Designing a minibinder against a sponge kelch protein

The target was the Rab9 effector protein with kelch motifs from Amphimedon queenslandica.

Target sequence: MASKNYQPVKRWGHSTVKVGDYLYMWGGSGSGVDYDVMEVYHLPTGAWDQKPTTGTPPPGTWVYSSVAIGKDIYYFGGRGAGDSGYQYQNSLHCLNVDSFKWRELSPSSDYDPMKKGFCGIISVHFDGEHYLVIIGGLGSSSTPKQPNAQYNNSFGDLRCNEIHYYRISSGGKLSQLLHNQQLQYHG

Starting binder sequence: DDDDEETELVWTVETKLPDGDLIVIQFDIKLRRKNGKLPINAEMFIYRVDEDGKPKLLDLTTASAVLS

Predicted structure:
Amino acid sequence: MASKNYQPVKRWGHSTVKVGDYLYMWGGSGSGVDYDVMEVYHLPTGAWDQKPTTGTPPPGTWVYSSVAIGKDIYYFGGRGAGDSGYQYQNSLHCLNVDSFKWRELSPSSDYDPMKKGFCGIISVHFDGEHYLVIIGGLGSSSTPKQPNAQYNNSFGDLRCNEIHYYRISSGGKLSQLLHNQQLQYHG
Amino acid sequence: DDDDEETELVWTVETKLPDGDLIVIQFDIKLRRKNGKLPINAEMFIYRVDEDGKPKLLDLTTASAVLS
């Protein structure tokens, strides 16, 4: 019989990414969420399946951002649930949907992005190259809190006004991080 | 082929806080390819939504970059 009876456990703060005829869901917060699998939904049939993963998964298990380029899904940031509690991350990881293998990406760059979640993330194809663009978000910092940071007091959130991007090289490696700068706060 | 052609992307991300309220962030991103460059302009609207579903705008943040 078909596997139409399986359904993932309820969760929140996850991202779902479409690649071809499938939706890929990983992580999130919820009772029984398994961070060693990818939840995969086949759009034409409506069937869920769990795919075991290997390699180095993201430490940010919820409120991370994700986007696909081809068969690779890129995951940025998020917060770790569990023993460290509510620490934001600035790591970048990739999952290949053919192999279900995670890898952590260590791009060459002048500096790292702020540790954050809730980011905007897009892929851009420009001048024959693919780019991963990371936009804004909420994070933690040693800088003084803004007046509206208390809207998420348990996390110590600060808003991020930066855009970072990475050029995706052959084989899915990142080759460049640039930062740009316009700061504008509502007072 | 480097004409000003603007693409606008609008979407939200949201999550539930431990106290039951939602944090919702709306992104409005404008991309305009011109002269071998790609200016990127972003607005990020941050809302807190209470358990009754009432949104309150907490902040608006902007950012910009040029991909070249």

Nothing here was measured in a lab: the structures and the effects on binding are all computed predictions.

Round 1 made the changes Leu38Thr/Met44Thr in the binder's third strand, and predicted affinity fell. Leu38 had rested against target Phe126, while Met44 only grazed target Gly136 and Cys160. The variant could not be placed reliably on the target. Losing hydrophobic surface may have hurt, though neither change was tested alone.

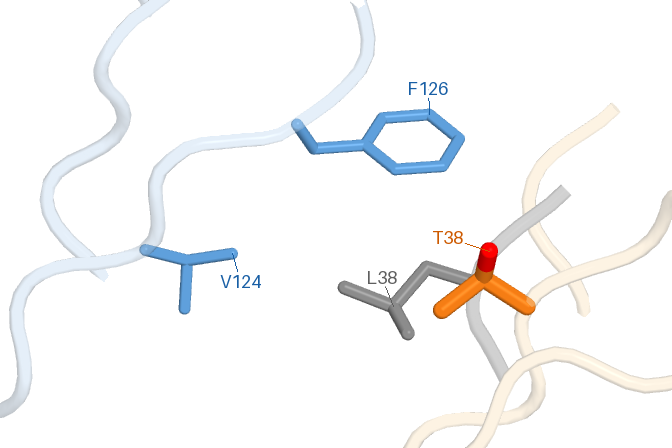
Leu38Thr near target Val124 and Phe126, overlaid on the earlier pose, with the old side chain in gray, the new one in orange and target residues in blue. Throughout, dashed lines are the polar contacts of just the one model drawn; a bond that most other predictions lack is treated as absent in the text.

Round 2 tried Arg33Leu/Gly36Phe on the starting design, with a negative predicted effect. Both loop residues had been near target Phe126, Arg33 in contact and Gly36 only just touching. No dependable binding mode emerged. The loop may need glycine's flexibility, or it may have missed the long arginine side chain.

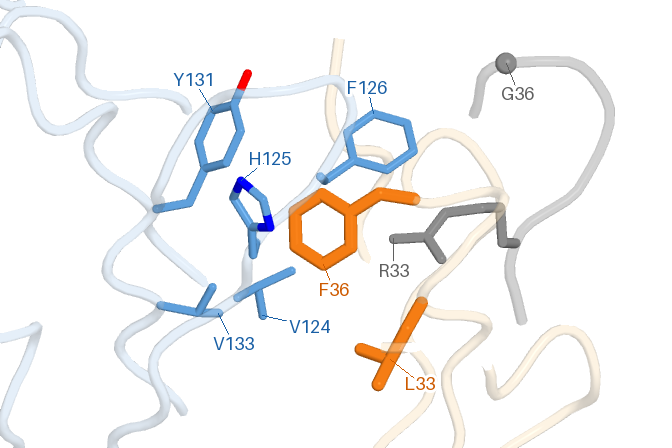
Arg33Leu/Gly36Phe overlaid on the earlier pose, near target Val124, Phe126 and Tyr131.

In round 3, Ile23Thr/Leu38Phe made the binder less likely to bind, by the model. Ile23 had leaned on target Phe118, and Leu38 on target Phe126. One hydrophobic contact residue became more polar and the other bulkier, but the new pose was too uncertain to show which mattered.

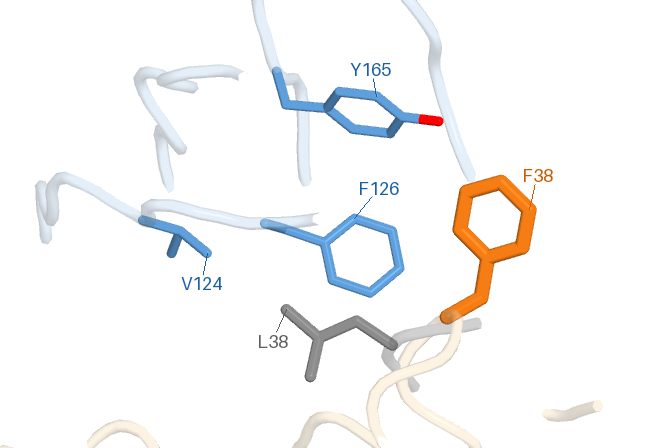
Leu38Phe superimposed on the earlier pose beside target Val124, Phe126 and Tyr165.

Round 4, Leu58His/Ser68Tyr, left predicted affinity about the same. Leu58 had no consistent partner, whereas His58 hydrogen-bonded to target Asn152. Tyr68, like the serine, only skimmed the target. Elsewhere, binder Thr15 and Ile25 lost touch with target Val63 and Leu138 respectively, perhaps offsetting the new bond. The starting design remained the current lead.

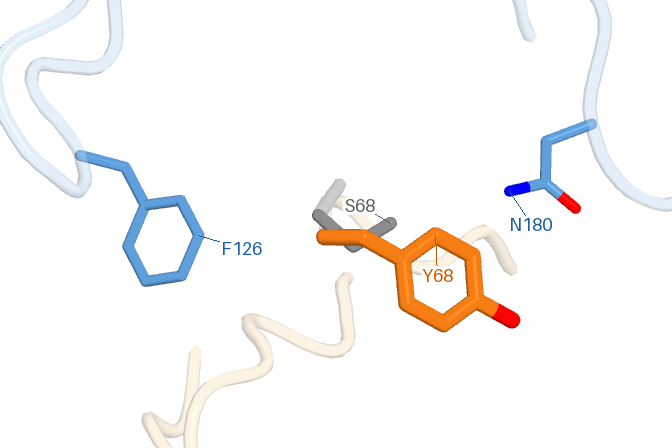
Ser68Tyr with target Phe126 and Asn180.

With Ile29Asn/Ala42Gly in round 5, the modelled interface deteriorated. Ile29 had packed against target Ile135, and Ala42 had brushed target Ile135 and Ile163. The variant's placement was unresolved, but both changes removed nonpolar surface facing these isoleucines, a plausible cost.

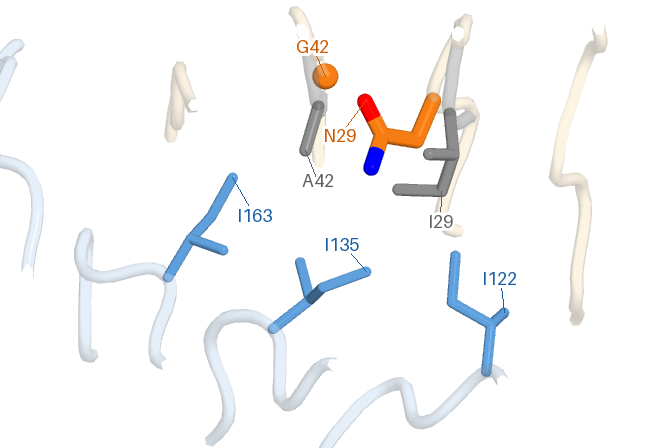
Ile29Asn/Ala42Gly overlaid on the earlier pose, with target Ile122, Ile135 and Ile163.

Round 6 tested Ala65Gln alone, and the binder was predicted to bind more weakly. Ala65, on the fourth strand, had sat against target Ile163 and Asn180. The glutamine variant gave no trustworthy pose, and its longer, polar side chain probably fitted poorly where a methyl group had sufficed.

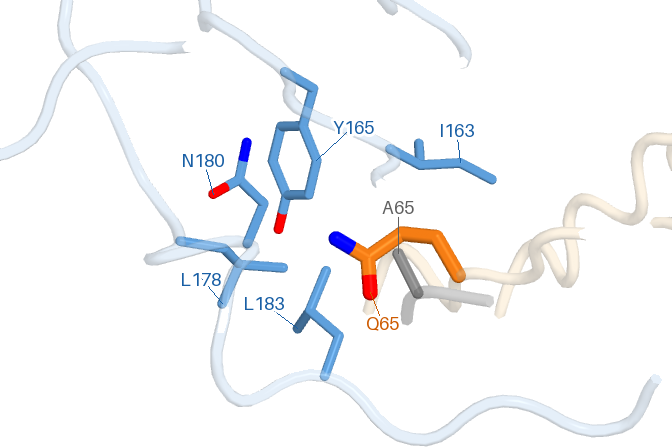
Ala65Gln among target Ile163, Tyr165 and Asn180.

Round 7 introduced Lys16Trp/Leu67Trp, and predicted affinity dropped. Lys16 had lain against target Trp12, and Leu67 among target Phe126, Tyr131 and Tyr165. Aromatic neighbours do not guarantee room for a tryptophan, although without a reliable pose, crowding was only a guess.

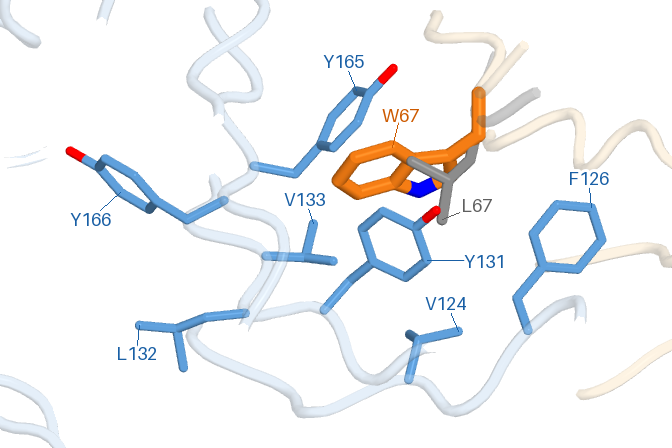
Leu67Trp superimposed on the earlier pose, near target Phe126, Tyr131 and Tyr165.

Round 8 made the single change Ala63Phe, and predicted affinity rose sharply. On the fourth strand, Ala63 had touched target Asn161, Glu162 and Ile163. The phenyl ring kept those contacts and also reached target Ile135 and Gly136, apparently filling space that alanine left empty. Other packing appeared too: binder Ile29 met target Ile122, binder Leu38 met target Val124, and binder Ala42 met target Ile135, although binder Thr15 slipped off target Val63. This variant became the current lead.

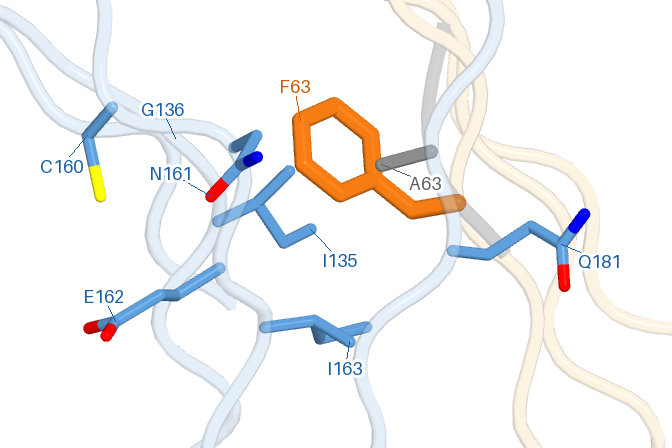
Ala63Phe with target Ile135, Gly136, Asn161, Glu162 and Ile163.

Round 9 applied Pro18Asn/Phe63His to that lead, and the predicted effect was strongly negative. Pro18 lay in a loop with no lasting target contact, and the variant could not be positioned with confidence. A smaller, more polar ring facing target Ile135 was the likelier problem, but losing proline could also have loosened the loop.

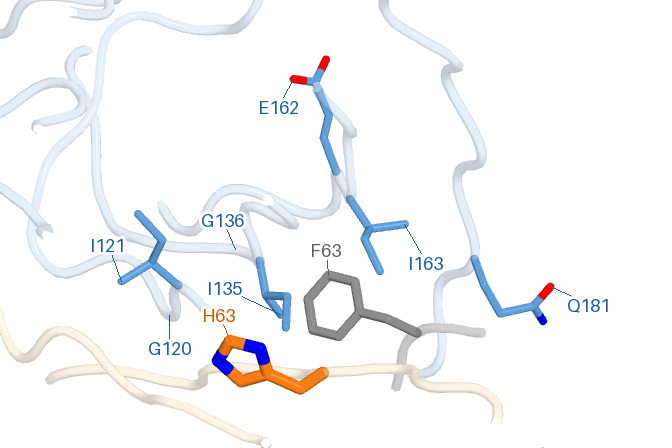
Phe63His overlaid on the earlier pose, near target Ile135, Gly136 and Ile163.

In round 10, Arg33Pro/Phe63Tyr made little difference to predicted binding. Tyr63 kept the contacts of phenylalanine and added a hydrogen bond to the backbone of target Cys160. Pro33 gave up the contact with target Phe126, while binder Trp11 and Thr61 parted from target Ile122 and Asn161 respectively. The site appeared to tolerate tyrosine, but neither change was kept.

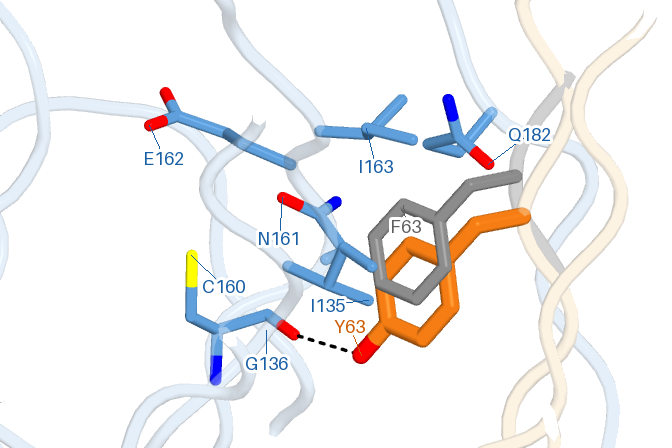
Phe63Tyr with target Ile135, Cys160, Asn161 and Ile163.

Round 11 tried Ala42Gly by itself, and the modelled interface deteriorated badly. In the current lead, the methyl group of Ala42 pressed on target Ile135, whereas glycine made no stable contact. Binder Ile29 and Leu38 also lost their respective contacts with target Ile122 and Val124. Glycine generally destabilizes strands, so the change may have loosened the sheet as well as leaving a gap.

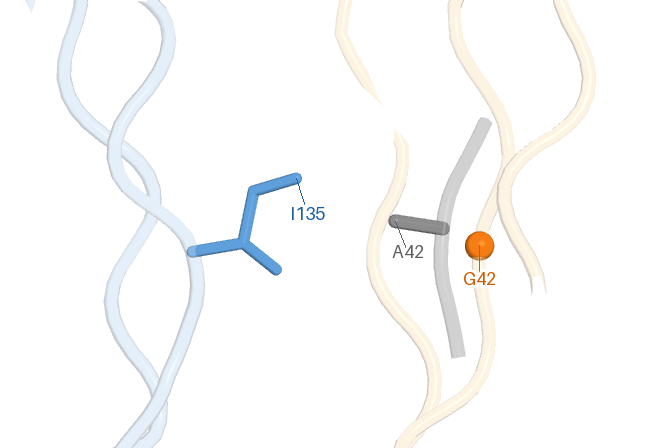
Ala42Gly beside target Ile135.

Round 12 combined Trp11Val/Ile25Leu, and the binder was predicted to bind more tightly. Trp11 had covered target Gly120, Ile121 and Ile122, which valine scarcely reached. Leu25 kept isoleucine's contacts with target Phe118 and Leu138 and added Gly137, while binder Leu38 lost target Val124. The contacts did not readily explain the gain, though valine's preference for strands may have helped. Both changes entered the current lead.

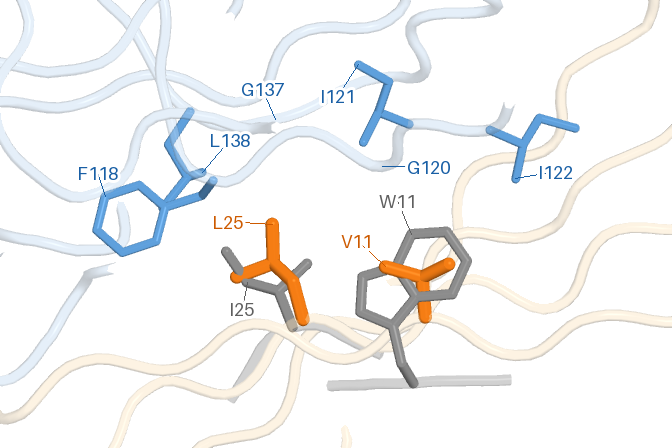
Trp11Val/Ile25Leu with target Phe118, Gly120, Ile122, Gly137 and Leu138.

Thr61Trp/Phe63Asn, in round 13, left the binder far less likely to bind, by the model. Thr61 had touched target Asn161 and Gln184, and tryptophan instead lay along Arg159, Cys160 and Asn161. Binder Asn63 hydrogen-bonded to target Asn180 and the backbone of Asn161, but no longer reached Ile135 or Gly136. The polar bonds seemingly could not replace the ring's packing, though Trp61 may have shared the blame.

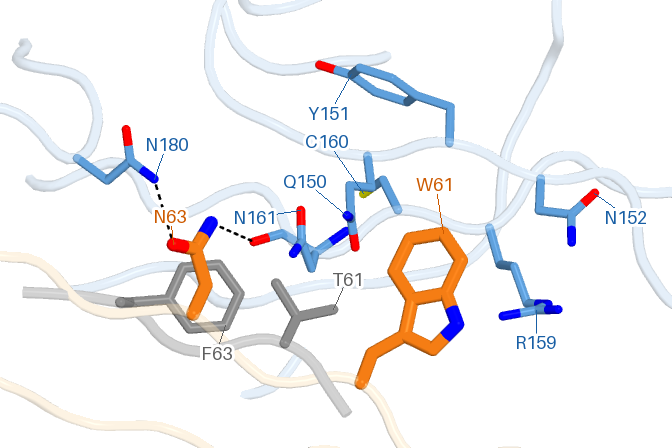
Thr61Trp/Phe63Asn with target Arg159, Cys160, Asn161 and Asn180.

Round 14 made Ile23Leu/Leu25Val on the second strand, and the modelled interface improved. In the current lead, Ile23 had only grazed target Tyr151, whereas Leu23 settled on target Phe118. Val25 kept target Phe118 but gave up Gly137 and Leu138. On the binder's first strand, Val13 gained target Val63, Lys16 gained target Trp12, and Glu14 formed a backbone-to-backbone hydrogen bond with target Gly13. Binder Thr61 lost target Asn161. Together the changes may have let the first strand sit closer, and both were carried forward.

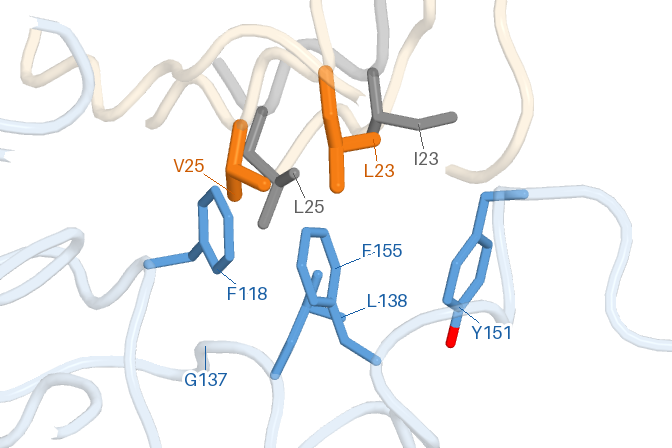
Ile23Leu/Leu25Val with target Phe118, Gly137, Leu138 and Tyr151.

Round 15 tested Leu22Phe, and the predicted effect was neutral. Both side chains lay against target Trp12, and the ring found no additional partner, so the current lead kept leucine.

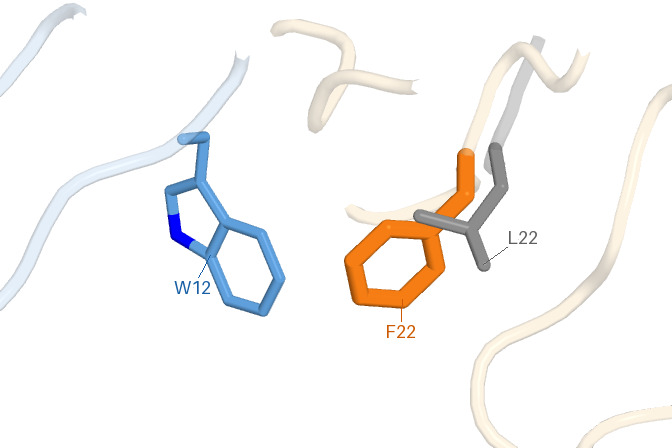
Leu22Phe beside target Trp12.

The best design overall came from round 14. It carried Trp11Val/Ile23Leu/Ile25Val/Ala63Phe relative to the start, had a confidently modelled interface, and was predicted to bind much more tightly.

Final binder sequence: DDDDEETELVVTVETKLPDGDLLVVQFDIKLRRKNGKLPINAEMFIYRVDEDGKPKLLDLTTFSAVLS

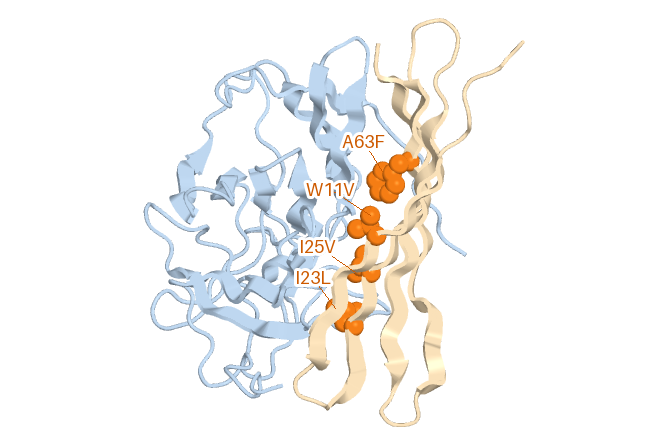
The final complex, with the target in pale blue, the binder in pale orange and side chains that differ from the start as orange spheres.

Against this target, the predictions favor a largely hydrophobic sheet face with carefully sized side chains. The clearest preference is for an aromatic ring at binder position 63 that reaches target Ile135 and Gly136. Phenylalanine suits it and tyrosine appears tolerated, while variants carrying histidine or asparagine, each with a second change, fared far worse. Alanine is favored over glycine at binder position 42 and over glutamine at 65.

Around that centre, the best model covers target Phe118 with binder Val13, Thr15, Leu23, Val25 and Phe27, target Ile122 with binder Leu9, Ile29 and Leu31, and target Phe126 with binder Leu38 and Leu67. Polar support includes the backbone bond from binder Glu14 to target Gly13, plus a salt bridge from binder Asp59 and a hydrogen bond from binder Thr61, both to target Arg159. The predictions argue against trading hydrophobic packing for polar side chains, and against adding large rings simply because the target has aromatic residues nearby.